Reading the interface of a minibinder for a DUF1905 protein

The starting design is an 89-residue helical minibinder, modelled against a DUF1905 domain-containing protein from unclassified Candidatus Cloacimonadota.

Target sequence: MKKEKDYSSFPNRISLDVDLLHAPEYPGSAFMVFDFDPEKIFGTKARVPVVITIDGIKFKRYIARYAGELMMVFNAELREKTGYKAGDRVHMLIERDFEPRVVELPEDVETALNEAGVMEVWKSWSYSHQNEDMAWINEAKKPETRAKRIAKLVEVLSTKGK

Starting design: MSRPQRAFQRILDKLARVLEEPEEFEGVDPGDVADVLRRAAGARDPAGFIRDLLEDLAEEAAEVAAEEGVDDPVDVIPEVAARRFLRRQ

The binder's first helix lies against a largely hydrophobic patch that includes target Tyr26, Phe31 and Met71. Its third helix crosses the target's strands, where binder Glu55 and Glu59 form salt bridges with target Arg79 and Arg61. In the following loop, binder Asp71 pairs with target Arg47, and the fourth helix and tail reach toward target His129, Glu132 and Trp136.

Every structure and effect on binding here comes from a prediction model's assessment of the interface, and none is measured. Each mutant is made from the best design so far, called the baseline, and compared with it.

1. Would I77V likely compromise the binder's hold on the target? Prediction: unlikely; the hold probably stays the same. Neither isoleucine nor valine at this fourth-helix position makes steady contact with the target, so removing a methyl group appears to cost the interface nothing. The baseline keeps Ile77.

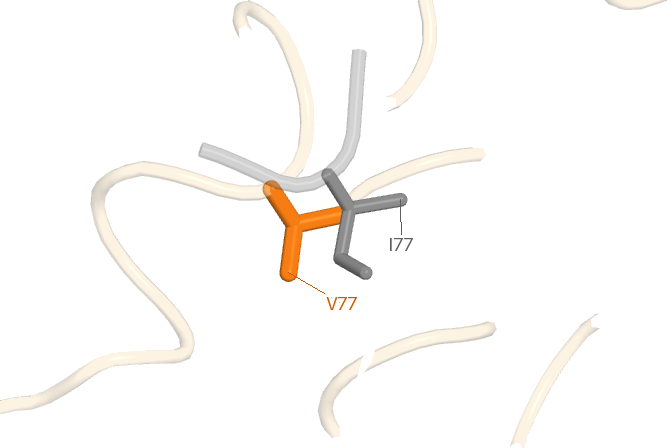
I77V, with no target residue close enough to draw; close-ups show the old side chain in gray, the new one in orange and target residues in blue. Throughout, dashed lines are the polar contacts of just the one model drawn; the text follows the consensus of the predictions, so the two can differ.

2. Is the D71K mutant predicted to be the better binder? Prediction: no, it is worse. Binder Asp71 forms a salt bridge from its loop to target Arg47, whereas the lysine mutant cannot be placed on the target with confidence. Reversing the charge plausibly turns attraction into repulsion. Asp71 stays.

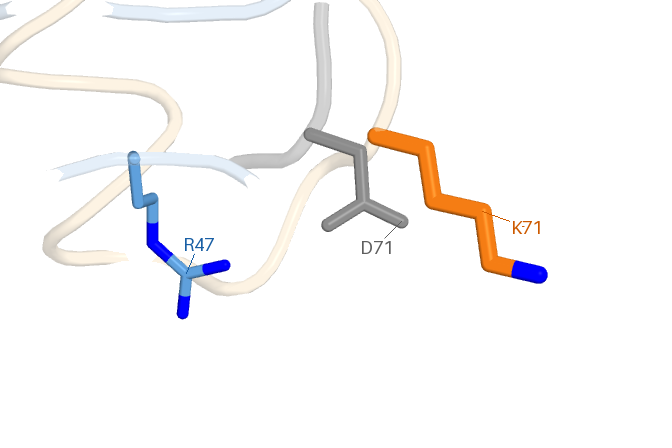
D71K beside target Arg47.

3. In which direction does V74I shift affinity for the target? Prediction: upward; affinity likely rises. Binder Val74, in the fourth helix, only grazes target Tyr66, while isoleucine packs against it, probably because the extra carbon closes a gap. Binder Asp72 also gains contact with target Tyr66 and a hydrogen bond to the backbone of target Ala67, and binder Asp52 gains a salt bridge with target Arg79. V74I joins the baseline.

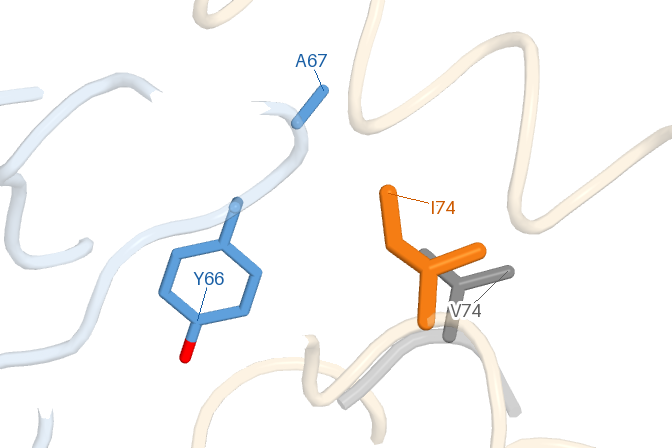
V74I with target Tyr66 and Ala67.

4. Would the V80N mutant outcompete the baseline for the target? Prediction: no, it would plausibly lose by a wide margin. Binder Val80 has no steady target contact, yet the asparagine mutant has no reliable modelled position. Lost contacts cannot explain this. Asparagine is polar and a poor helix former, so it may unsettle the fourth helix or its packing within the binder. Val80 stays.

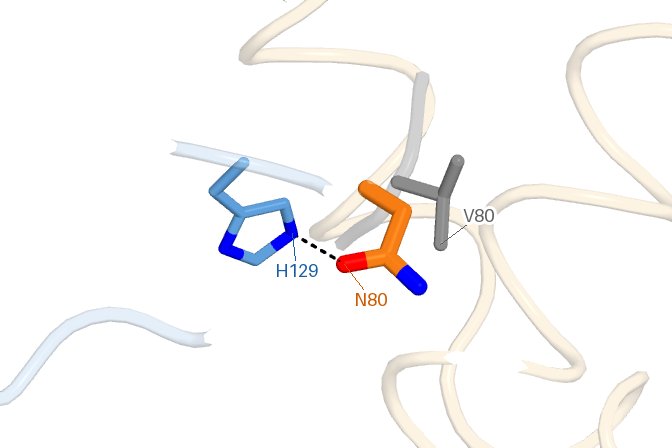
V80N near target His129.

5. Would E55N likely weaken the binder's grip? Prediction: yes, and severely. Binder Glu55, in the third helix, packs against target Val73 and Asn75 and forms a salt bridge with target Arg79. With asparagine, the model finds no convincing arrangement of the complex. A shorter, neutral side chain presumably sacrifices both the reach for packing and the charge for pairing. Glu55 is retained.

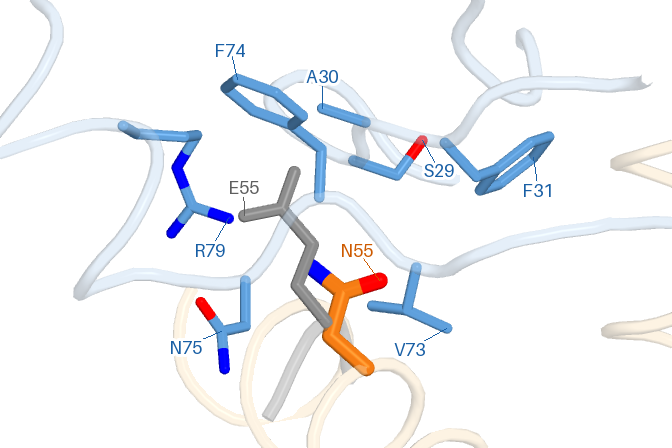
E55N among target residues including Val73, Asn75 and Arg79.

6. Is L12I predicted to make a better binder? Prediction: yes, it is better. Both side chains pack against target Tyr26, so the difference seems to lie in how the first helix settles. Binder Ala7, Phe8 and Ile11 gain contacts with target Glu69, Met71 and Tyr66 respectively, while binder Pro4, Gln5 and Phe8 lose theirs with target Phe31, Ala23 and Tyr26. This exchange does not establish a general preference for isoleucine. L12I is carried forward.

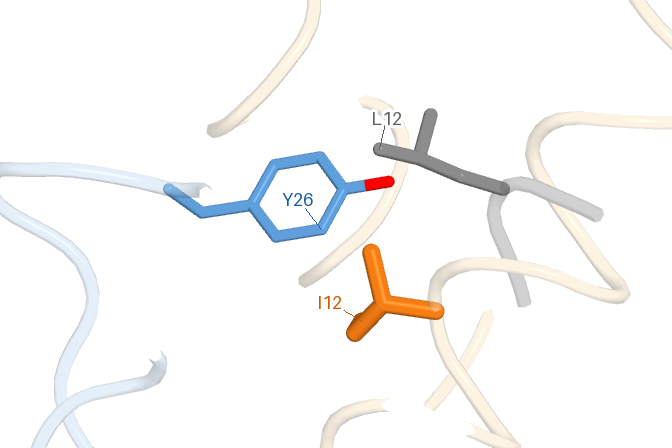
L12I beside target Tyr26, with the old binder laid onto the new pose.

7. Which way do I12L, R51L and A66E together move affinity? Prediction: downward; affinity likely drops sharply. In the baseline, binder Ile12 rests on target Tyr26. In the third helix, binder Arg51 hydrogen-bonds to the backbone of target Pro27 and packs against target Gly28 and Ser29, while binder Ala66 meets target Arg47 and Tyr62. The mutant yields no trustworthy complex, so there are no new contacts to inspect and no single mutation can be blamed. None is kept.

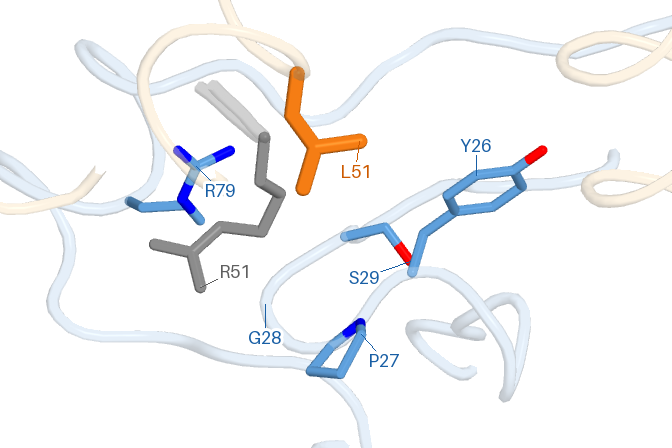
R51L, one of the mutations in this mutant, with target residues 26 to 29 and Arg79.

8. Would the R87N mutant outcompete the baseline? Prediction: plausibly not; they look evenly matched. Binder Arg87, in the tail, now only brushes target Glu132 and Asp133, and asparagine makes no lasting contact. A charge so loosely engaged probably contributes little. The baseline keeps Arg87.

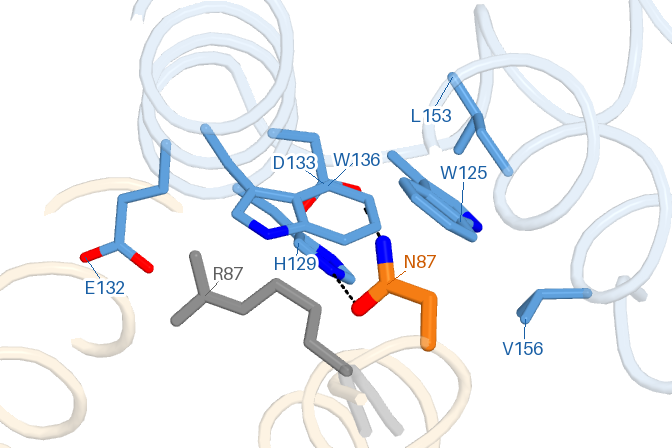
R87N near target Glu132, Asp133 and Trp136.

9. Would D52Y, A58P and A66E together loosen the binder's hold? Prediction: yes, likely by a great deal. The baseline has binder Asp52 paired with target Arg79, the backbone of binder Ala58 hydrogen-bonded to target Tyr66, and binder Ala66 against target Arg47 and Tyr62. The mutant's placement is uncertain. Tyrosine cannot supply the salt bridge, and proline may distort the third helix, but neither explanation is tested separately. The baseline is unchanged.

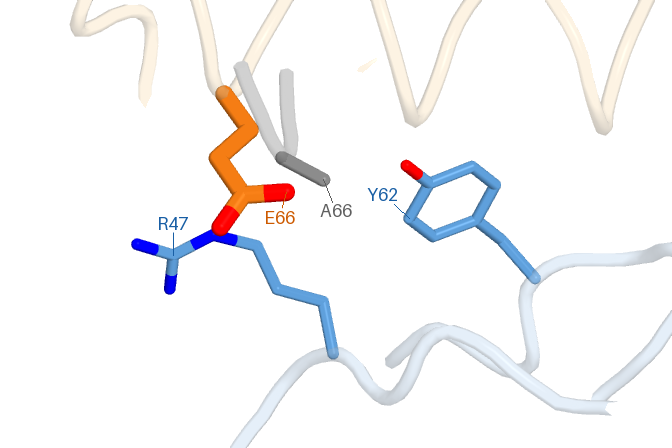
A66E with target Arg47 and Tyr62, the mutant laid onto the earlier design's pose.

10. Is the E59D mutant predicted to bind better? Prediction: no, it is far worse. From the third helix, binder Glu59 packs and forms a salt bridge with target Arg61, and hydrogen-bonds to the backbone of target Tyr62. Aspartate gives these up and hydrogen-bonds to target Asn75, which binder Asp56 no longer does. Binder Glu63 gains a hydrogen bond to target Ser128, but binder Phe8 leaves target Met71. The charge is conserved, so the missing methylene likely leaves the carboxylate short of its partner. Glu59 stays.

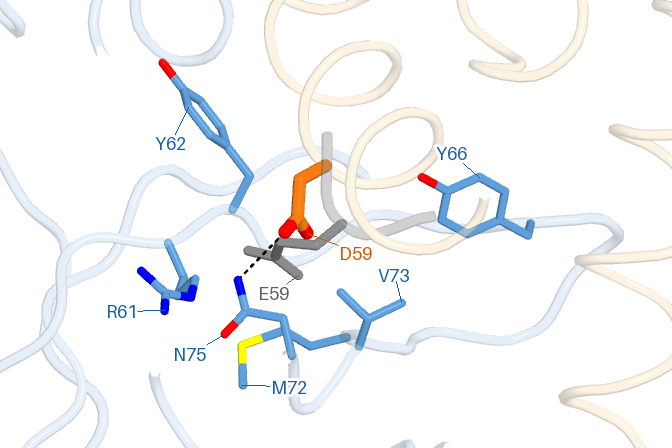
E59D with target residues including Arg61, Tyr62 and Asn75.

11. In which direction do A66W, V70Y and R87Y shift affinity? Prediction: downward; affinity likely falls. Binder Trp66 keeps alanine's contacts with target Arg47 and Tyr62 and adds target Pro49. Binder Tyr70 makes a backbone hydrogen bond to target Arg47, which valine scarcely reached. Binder Tyr87 packs against target Asp133, Trp136, Lys152 and Val156, where arginine was barely engaged. The first helix meanwhile gains some contacts and loses others. The added aromatic packing does not explain the decline, and no mutation is isolated. All are discarded.

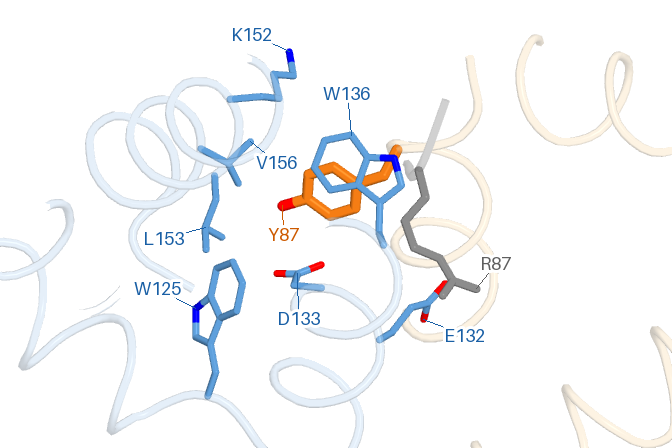
R87Y with target residues including Asp133, Trp136, Lys152 and Val156.

12. Would the E63K mutant outcompete the baseline? Prediction: no, it would plausibly lose. Glutamate and lysine at this third-helix position both pack against target Tyr62, so the contacts offer no explanation. A positive charge may be less suitable along a face that meets several target arginines. Glu63 is retained.

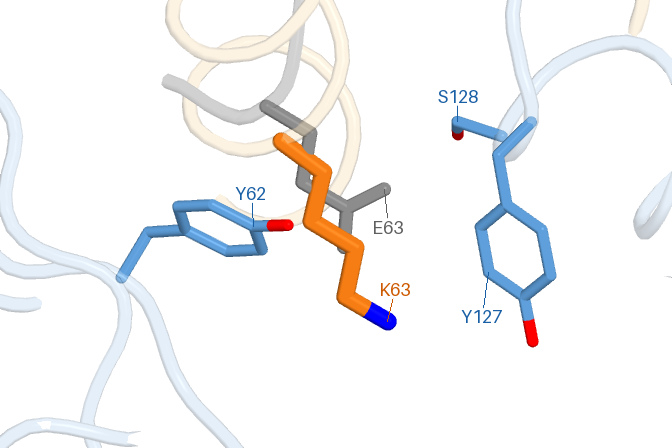
E63K with target Tyr62, Tyr127 and Ser128.

13. Would R51L, A66E and P78G together compromise the binder's hold? Prediction: unlikely; the hold would probably tighten. Binder Leu51 still packs against target Gly28 and Ser29, giving up arginine's hydrogen bond but removing a positive charge near target Arg79. Binder Glu66 trades contact with target Tyr62 for a salt bridge with target Arg47. Position 78, in the fourth helix, has no steady target contact before or after. Elsewhere, binder Gln9 gains contacts with target Ala23 and Glu25, while binder Glu55 and Asp56 lose theirs with target Asn75. Better charge matching is a plausible reason, but R51L and A66E also appear in mutant 7, so the accompanying mutations evidently matter. All three enter the baseline.

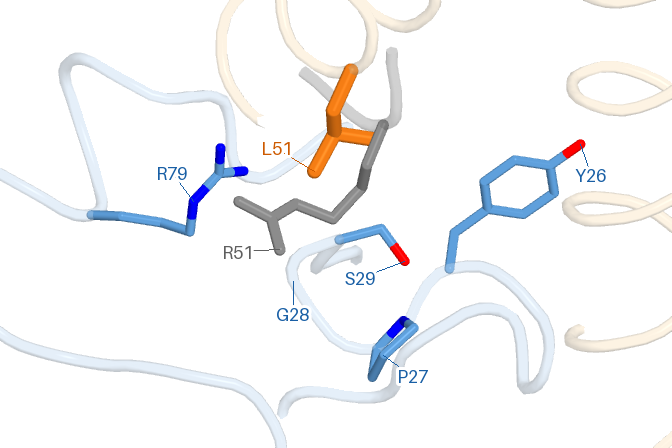
R51L with target Tyr26, Pro27, Gly28, Ser29 and Arg79.

14. Is the mutant with I12L and I77V predicted to be the better binder? Prediction: yes, it is better. Binder Leu12 packs against target Tyr26 as isoleucine did, and adds a hydrogen bond to it through the binder's backbone. Position 77 still has no steady target contact. Binder Leu54 gains packing on target Tyr26, Pro4 regains target Phe31, and the Ala58 backbone hydrogen-bonds to target Tyr66, although binder Phe8 loses contact with target Ala23. I77V made little difference earlier, but neither mutation is isolated in this background. Taken with mutant 6, the result suggests that the choice between leucine and isoleucine depends on context. Both mutations are kept.

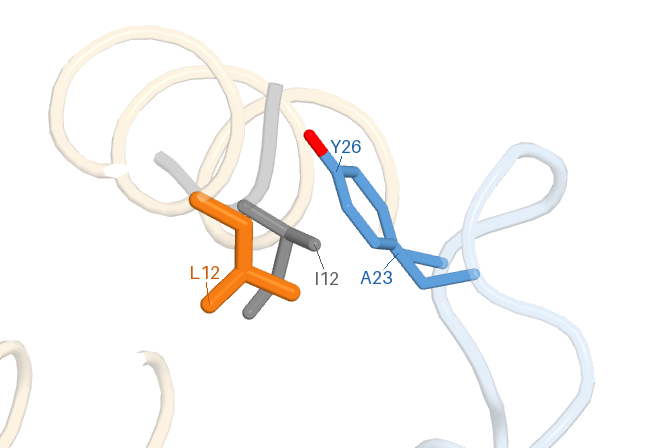
I12L with target Ala23 and Tyr26.

15. Which way does L12H move affinity? Prediction: downward; affinity likely drops steeply. Binder Leu12 packs against and backbone-bonds to target Tyr26, whereas the histidine mutant settles into no dependable binding position. A flat, polar ring probably suits this site less well than either aliphatic side chain. Leu12 stays.

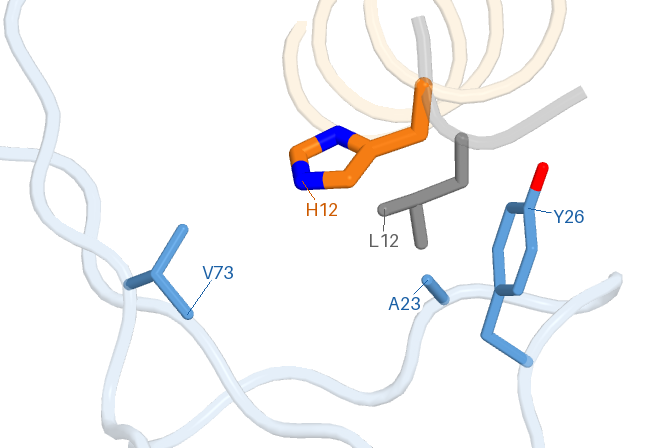
L12H with target Ala23, Tyr26 and Val73.

16. Would the L86N mutant outcompete the baseline? Prediction: plausibly not; the two look level. Leucine and asparagine in the binder's tail both lie against target Lys160, suggesting that this peripheral contact does not need a hydrophobic residue. The salt bridge between binder Arg3 and target Glu69 disappears without evident cost. The baseline keeps Leu86.

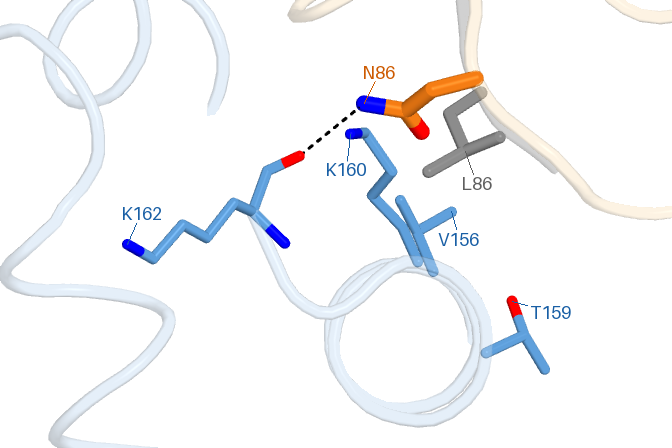
L86N with target Val156, Thr159, Lys160 and Lys162.

The best design overall is mutant 14, which differs from the start by R51L, A66E, V74I, I77V and P78G, with position 12 back at leucine. It is predicted to bind far better than the start, and its interface is modelled with confidence.

Final design: MSRPQRAFQRILDKLARVLEEPEEFEGVDPGDVADVLRRAAGARDPAGFILDLLEDLAEEAAEVAEEEGVDDPIDVVGEVAARRFLRRQ

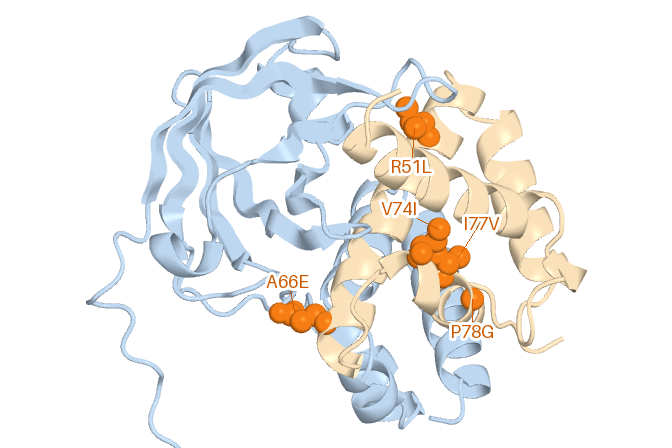
The final complex, with the target in pale blue, the binder in pale orange and side chains that differ from the start as orange spheres.

For this target, the predictions favor acidic side chains facing its arginines. Glutamate at binder positions 55 and 59 has the clearest support, pairing with target Arg79 and Arg61, and at 59 length appears to matter as well as charge. Binder Asp52 and Glu66 add salt bridges to target Arg79 and Arg47, though neither is tested alone. The predictions also favor hydrophobic packing on the target's tyrosines: leucine or isoleucine at binder position 12 against Tyr26, and isoleucine at 74, which improves packing on Tyr66 when introduced. Binder Pro4 and Phe8 cover the patch around target Phe31 in the final model, but are never varied.

The predictions disfavor lysine at binder positions 63 and 71, shorter side chains at 55 and 59, histidine at 12, and asparagine at 80, even though Val80 makes no steady target contact. The combinations with proline in the third helix or several added aromatics also fare worse in the models. Binder positions 77, 86 and 87 appear tolerant of the single substitutions tried.